A tryptophan on a loop of the target, an acetyltransferase from Campylobacterales, is the landmark of this site, set among aromatic strand residues and largely hydrophobic helices. The binder is a helical minibinder of 69 residues. Nothing here has been assayed: all structures and effects on binding are a model's predictions.

Target sequence: MKHIFVWVYSKIIIDIIAYTPTIVGDLLRKIYIKILSKSCGDNFVAHTGVQFFYPWRLSIGNNVSISRFTIVNSHSELIIKDNVMIGPNCNIMTANHGFKDISIPINVQLFTSNKLTINEDVWIGNGVVINSGSKEINIAKGIIIASNSVVNKFLDKEYSIYGGVPARFIKYRNNE

Starting binder: MTIEDAIEEFLEELSKTAKTEEGRELAKEILEKVREARAKASDSGGPLSPRANLRIVLMYANAYYQIIQ

Structure prediction before any mutation:
Amino acid sequence: MKHIFVWVYSKIIIDIIAYTPTIVGDLLRKIYIKILSKSCGDNFVAHTGVQFFYPWRLSIGNNVSISRFTIVNSHSELIIKDNVMIGPNCNIMTANHGFKDISIPINVQLFTSNKLTINEDVWIGNGVVINSGSKEINIAKGIIIASNSVVNKFLDKEYSIYGGVPARFIKYRNNE
Amino acid sequence: MTIEDAIEEFLEELSKTAKTEEGRELAKEILEKVREARAKASDSGGPLSPRANLRIVLMYANAYYQIIQ
């Protein structure tokens, strides 16, 4: 009765949307995000295996692409502005479990979460982790984040390259 | 009893009985969205439009594991 109705929709729909491959899957994921997100601009693409958590708090600009198997978690407001490219196998997170109360297990503590903004013309490399769970993060316009970096604070130098664990400024994009 | 009434009743029960505070808060948030969408669909809170219904179903499906834990 009530549980069967909910069970069928929840389990089947999420897996079909996330894991249907290529052209058909890209269309399904686009429709899903157009329906469920806070806003979504033109020419959005999410490739196979991209998973969205709490997408009703996700805002997406124009010409945004998200590559295979990236996780996008908008437990708090997540804004992805125009012309952003997100590489495969990234974790774009706005939340952590609370852990400060040692009298109860972590898994019952409320999330800590904060806004994440990814400004225009940002390129996020393969396997990057960005997590605004402990503080708000703003990724300034034109930044490139090198593959396998971990971003745990704002990056404010426009048109620059950051990398490492934790990510640090490396150089400006056009200065050799 | 409409399908929409059953959905509200189910979500209201989850908002009280989900094991974690995050799960209870998510159930409350989805319930508010259902009520809001029903009010927009008719003056007396009638049936959800097909698009609003799909949005609610997808919202719940997305949040499912966090609510049921």

That tryptophan is target W56. Each candidate makes one change to the reference, meaning the best binder so far, which at first is the starting sequence.

Candidate N62F is predicted to lower affinity sharply. On binder helix 3, N62 hydrogen-bonds to target Y32 and the backbone of F52 and Y54, while resting against P55 and W56. Phenylalanine cannot make those bonds and probably crowds the space, and the model finds no reliable placement for this binder.

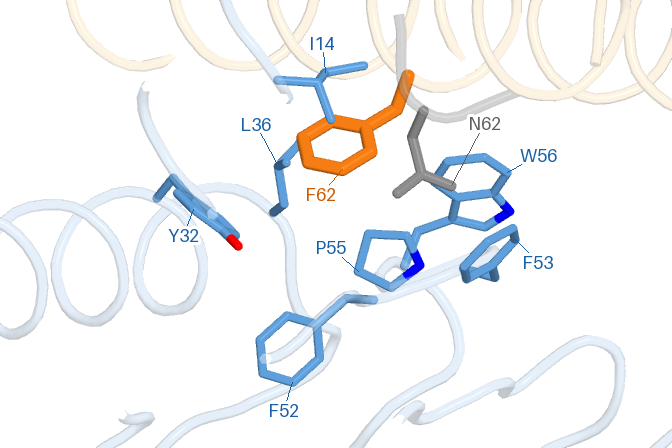
N62F among target I14, Y32, L36, F52, F53, P55 and W56, with the old side chain gray, the new one orange and target residues blue. Only one of the repeated predictions is pictured each time, with dashes for its possible hydrogen bonds; only those that persist from model to model count as bonds in the text.

Versus the reference, L26M is predicted to bind worse. Either side chain on helix 2 lies against target Y54. Binder Y65 gains contacts with target I14 and D15, but binder E29 loses its hydrogen bond to target W56, which may outweigh that gain.

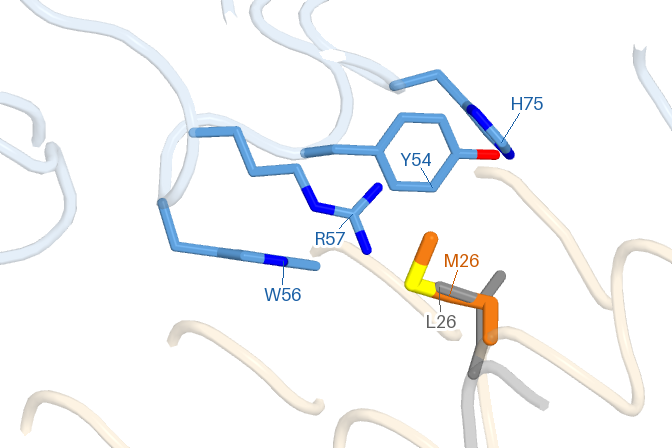
L26M beside target Y54, W56, R57 and H75.

Computationally, the binder carrying R55L compares very unfavorably with the reference. R55, on helix 3, lies along target I35 and L36 and hydrogen-bonds to their backbone. Leucine offers only hydrophobic contact, and the binder's position becomes uncertain, suggesting that those bonds help anchor it.

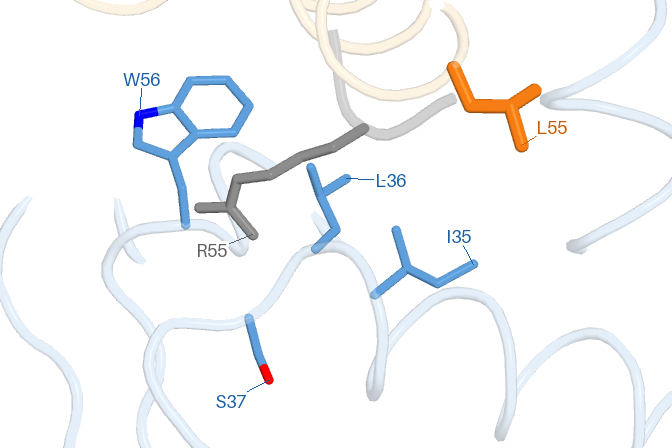
R55L laid onto the earlier design's pose, with target I35, L36, S37 and W56.

Swap in E21P and the design is modelled as a stronger binder. On helix 2, the glutamate touches target L110, whereas proline reaches both V108 and L110; a compact nonpolar ring plausibly suits this hydrophobic stretch of loop better than a charge. Binder L26 also meets target W56, and binder Y65 engages target I14 and D15. E21P is carried forward.

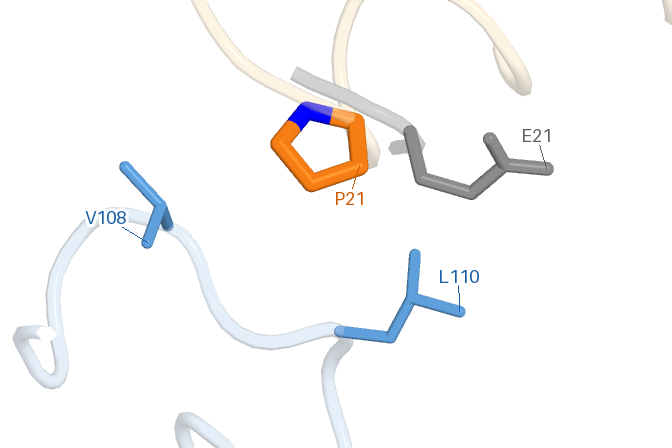
E21P next to target V108 and L110.

The Y60F candidate gains predicted affinity and becomes the reference, retaining E21P. Both rings sit on helix 3 against target V6, so the contacts do not explain the gain. Removing the hydroxyl may avoid the cost of burying a polar group beside a nonpolar one.

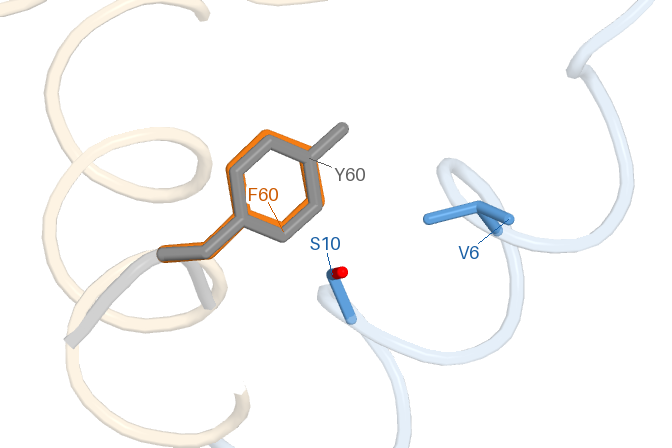
Y60F with target V6 and S10.

Relative to the reference, I3V leaves the computed interaction about as strong. I3, on helix 1, only grazes target V6, and valine makes no lasting contact, so there seems little to lose. The reference keeps isoleucine.

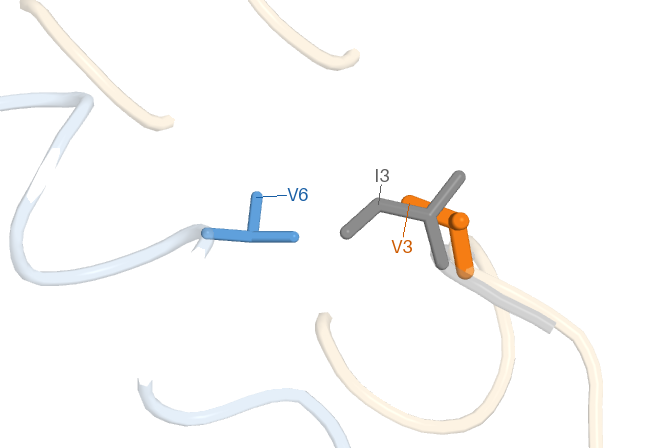
I3V near target V6.

Candidate E29I is predicted to be strongly affinity-lowering. From helix 2, E29 hydrogen-bonds to target W56 and forms a salt bridge with target R57. Isoleucine can do neither and merely brushes R57, so the missing carboxylate is the likely cause.

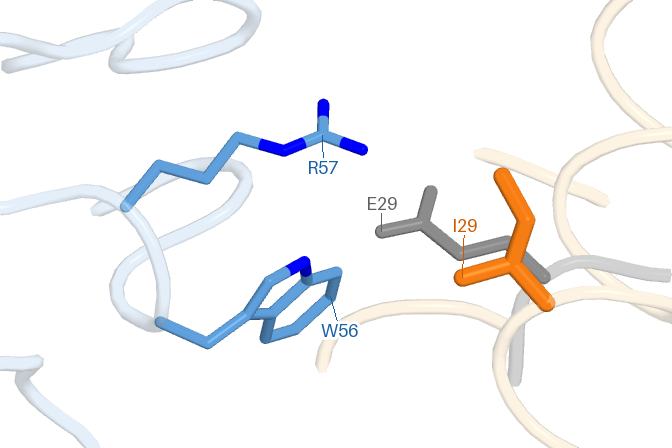
E29I facing target W56 and R57.

Against the reference, Q66L is expected to bind about equally well. Q66, on helix 3, contacts target F53 and Y54 and hydrogen-bonds to the latter. Leucine gives up the bond but still covers both rings, suggesting that nonpolar contact is enough here. The change is not kept.

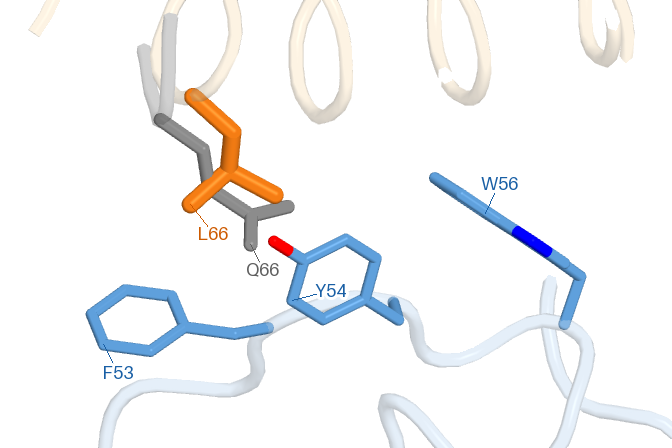
Q66L beside target F53, Y54 and W56.

In the model, the binder with L26F binds far less favorably than the reference. Phenylalanine touches target Y54 and W56 just as leucine does, so the contacts alone give no explanation. Since methionine also fares worse, this spot may need the particular branched shape of leucine.

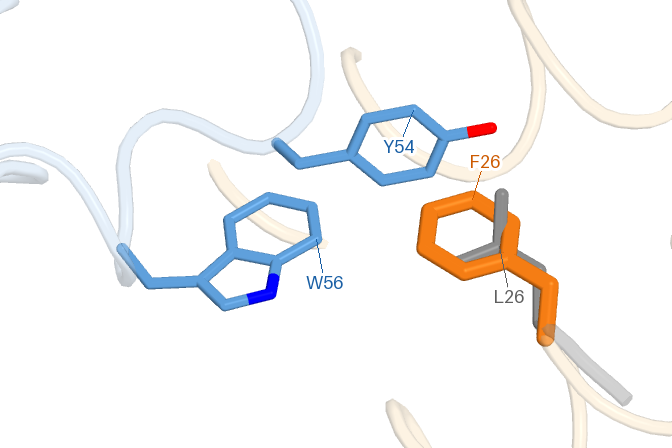
L26F against target Y54 and W56.

Put in Q66K and the predicted result is a much weaker binder. Lysine loses the contact with target F53 and the hydrogen bond to Y54, which it now hardly reaches. Binder E22 also parts from target L110, and binder L26 and I30 from target W56. As leucine is tolerated here, the charge or length of lysine is a likelier problem than the lost bond.

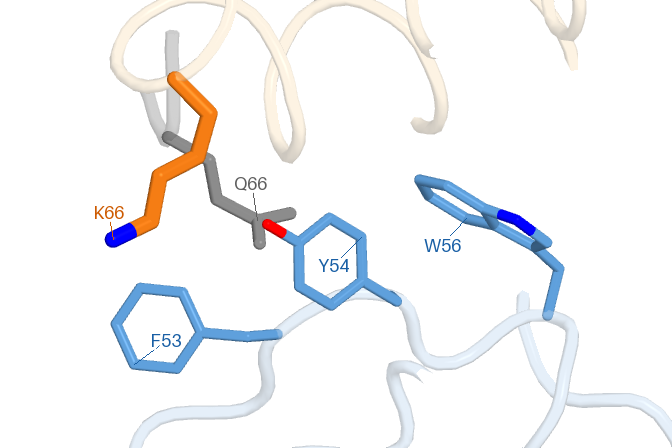
Q66K with target F53, Y54 and W56.

The L58K candidate suffers a large loss of predicted affinity. L58, on helix 3, nestles against target Y32, I35 and L36, and with lysine the model cannot settle on a bound arrangement. Burying a charge in this hydrophobic patch is presumably too costly.

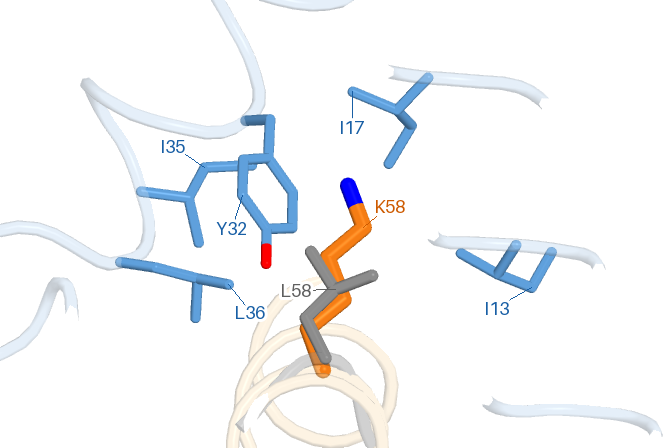
L58K among target I13, I17, Y32, I35 and L36.

Compared with the reference, E22T makes the modelled interaction neither clearly stronger nor weaker. On helix 2, threonine retains the glutamate's contact with target F111 and the hydrogen bond to its backbone, but not the bond to H75 or the contact with L110. Binder L26 loses target W56, and binder Y65 loses target I14 and D15. These contacts appear dispensable here, though E22 stays.

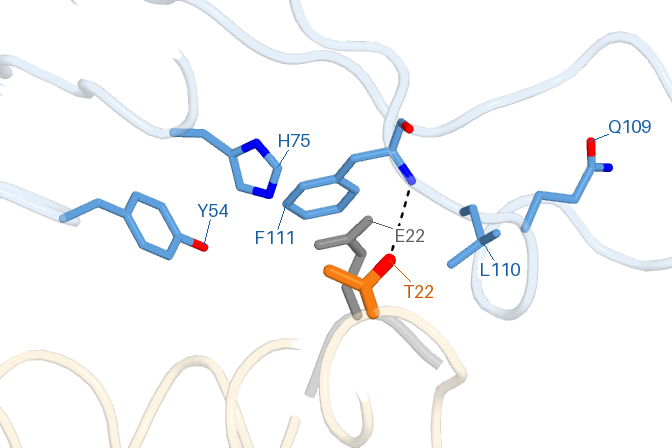
E22T near target Y54, H75, Q109, L110 and F111.

Candidate M59Y is computed to lower affinity. M59, on helix 3, leans on target W56; tyrosine adds target L36, and binder F60 gains target S10. However, binder R55 loses its hold on target L36, backbone bond included, and binder R51 its bond to the backbone of target K34. The larger ring may win its contact by displacing more useful ones.

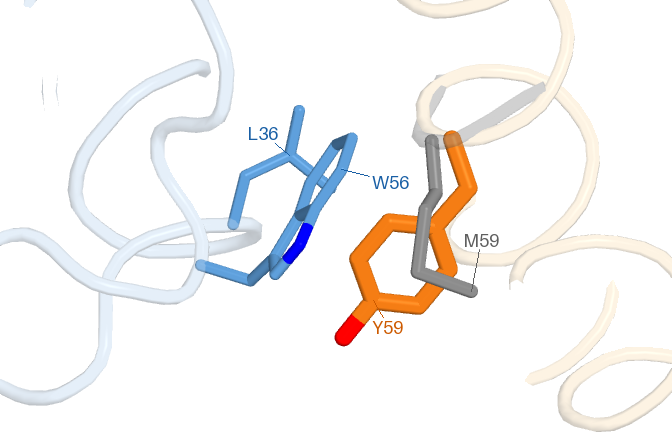
M59Y beside target L36 and W56.

Versus the reference, I3M binds about as well in the prediction and is not adopted. Like valine, methionine gives up the faint touch on target V6 and finds no stable partner, consistent with a position at the margin of the interface.

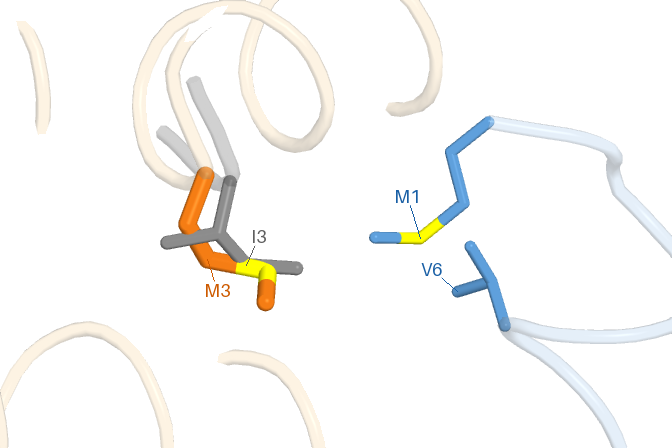
I3M near target M1 and V6.

Computationally, the binder carrying A63L falls far behind the reference. On helix 3, alanine and leucine alike only skim target W56, but contacts shift elsewhere. Binder E22 loses target L110 and its bond to the F111 backbone, and binder L26 loses target W56. New contacts from binder F10, E22 and M59 to target K2, H75 and L36, respectively, do not compensate. The added bulk probably disturbs how the helices sit.

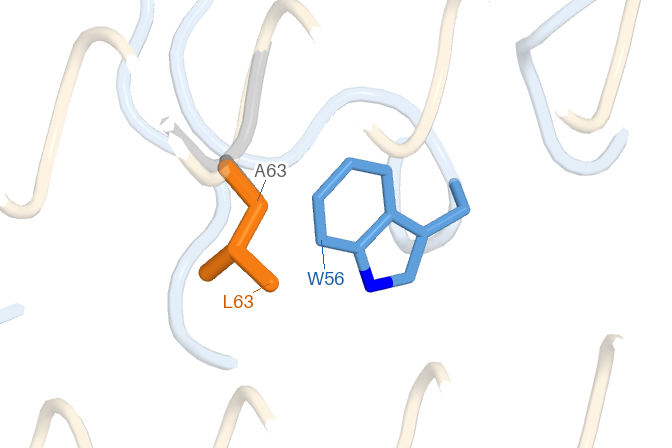
A63L next to target W56.

Swap in A63E and the binder is expected to end up far weaker. Unlike alanine, glutamate presses against target F53, Y54 and W56 and hydrogen-bonds to the Y54 backbone. Meanwhile, binder I30, R51 and L54 lose their respective contacts with target W56, K34 and I35. Together with A63L, this suggests that the position has little room, whatever local contacts a larger residue makes.

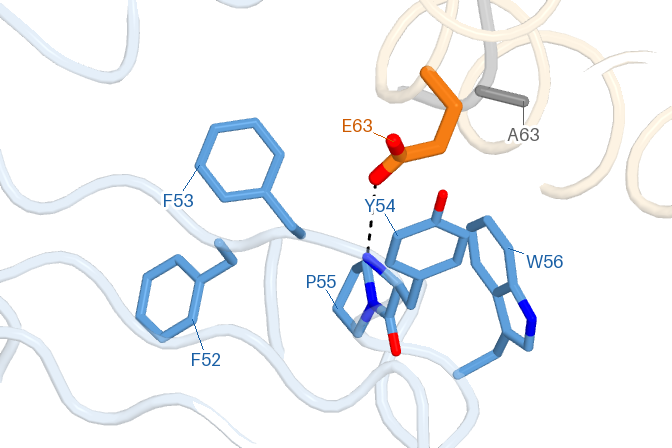
A63E with target F52, F53, Y54, P55 and W56.

The Y65L candidate gains affinity in the model and is carried forward. On helix 3, tyrosine contacts target K11 and I14 and hydrogen-bonds to D15; leucine drops that bond and fits against S10, K11 and I14. Binder L26 loses target W56, and binder Q66 its bond to target Y54. A closer fit to the target helix may more than repay these losses.

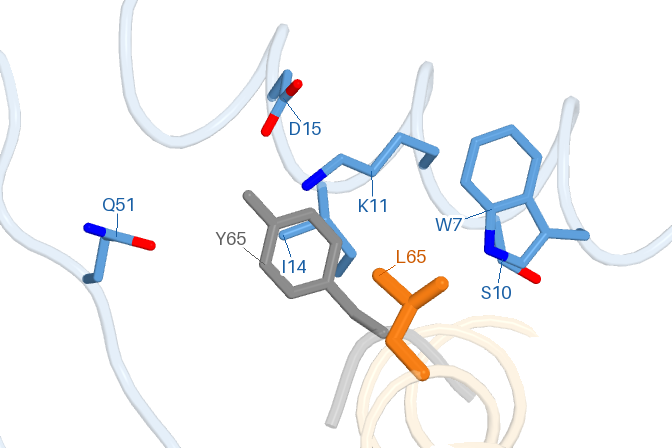
Y65L among target W7, S10, K11, I14, D15 and Q51.

Relative to the reference, L58F leaves predicted binding about unchanged. Phenylalanine keeps target Y32 and I35 and trades L36 for I13 and I17, while binder R51 gains contact with target I35. The patch seems to accept either hydrophobic side chain, and leucine is retained.

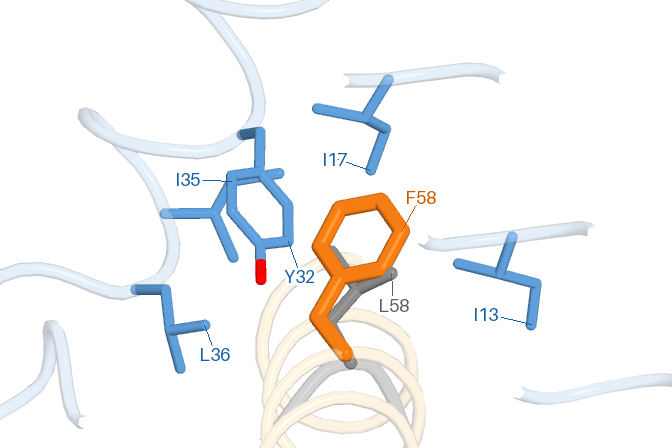
L58F among target I13, I17, Y32, I35 and L36.

The best design overall is E21P/Y60F/Y65L, which is predicted to bind far better than the start, with a confidently modelled interface.

Final binder: MTIEDAIEEFLEELSKTAKTPEGRELAKEILEKVREARAKASDSGGPLSPRANLRIVLMFANAYLQIIQ

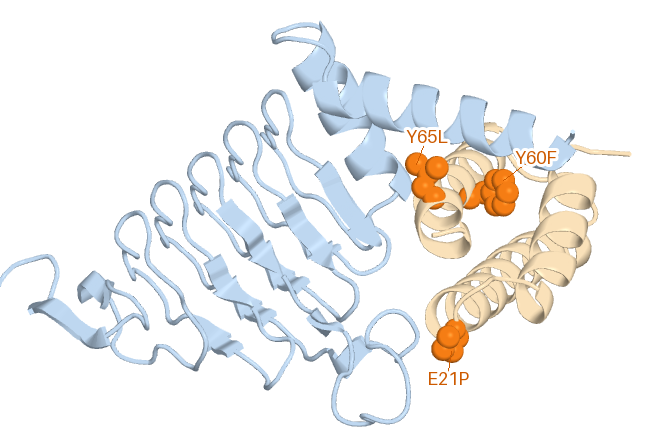
The final complex, with the target pale blue, the binder pale orange and the side chains of E21P/Y60F/Y65L as orange spheres.

The predictions favor a binder that combines specific polar anchors with well-fitted hydrophobic side chains. The apparent anchors are binder N62, bonding to target Y32 and the F52 and Y54 backbone; binder R55, bonding to the backbone of target I35 and L36; and binder E29, pairing with target W56 and R57. The hydrophobic replacement tried at each carries a large predicted cost.

Around these, the model prefers proline at binder position 21 against target V108 and L110, phenylalanine at 60 against target V6, and leucine at 65 along target S10, K11 and I14. Near target Y54 and W56, it favors keeping binder L26, M59 and the small A63. Binder position 58 accepts leucine or phenylalanine, 66 glutamine or leucine, and 22 glutamate or threonine, while the changes tried at 3 matter little.

The predictions argue against lysine at binder positions 58 and 66, aromatic bulk at 26 and 59, methionine at 26, and larger residues at 63. They also caution against judging a change by its new contacts alone, since those can come at the expense of others across the interface.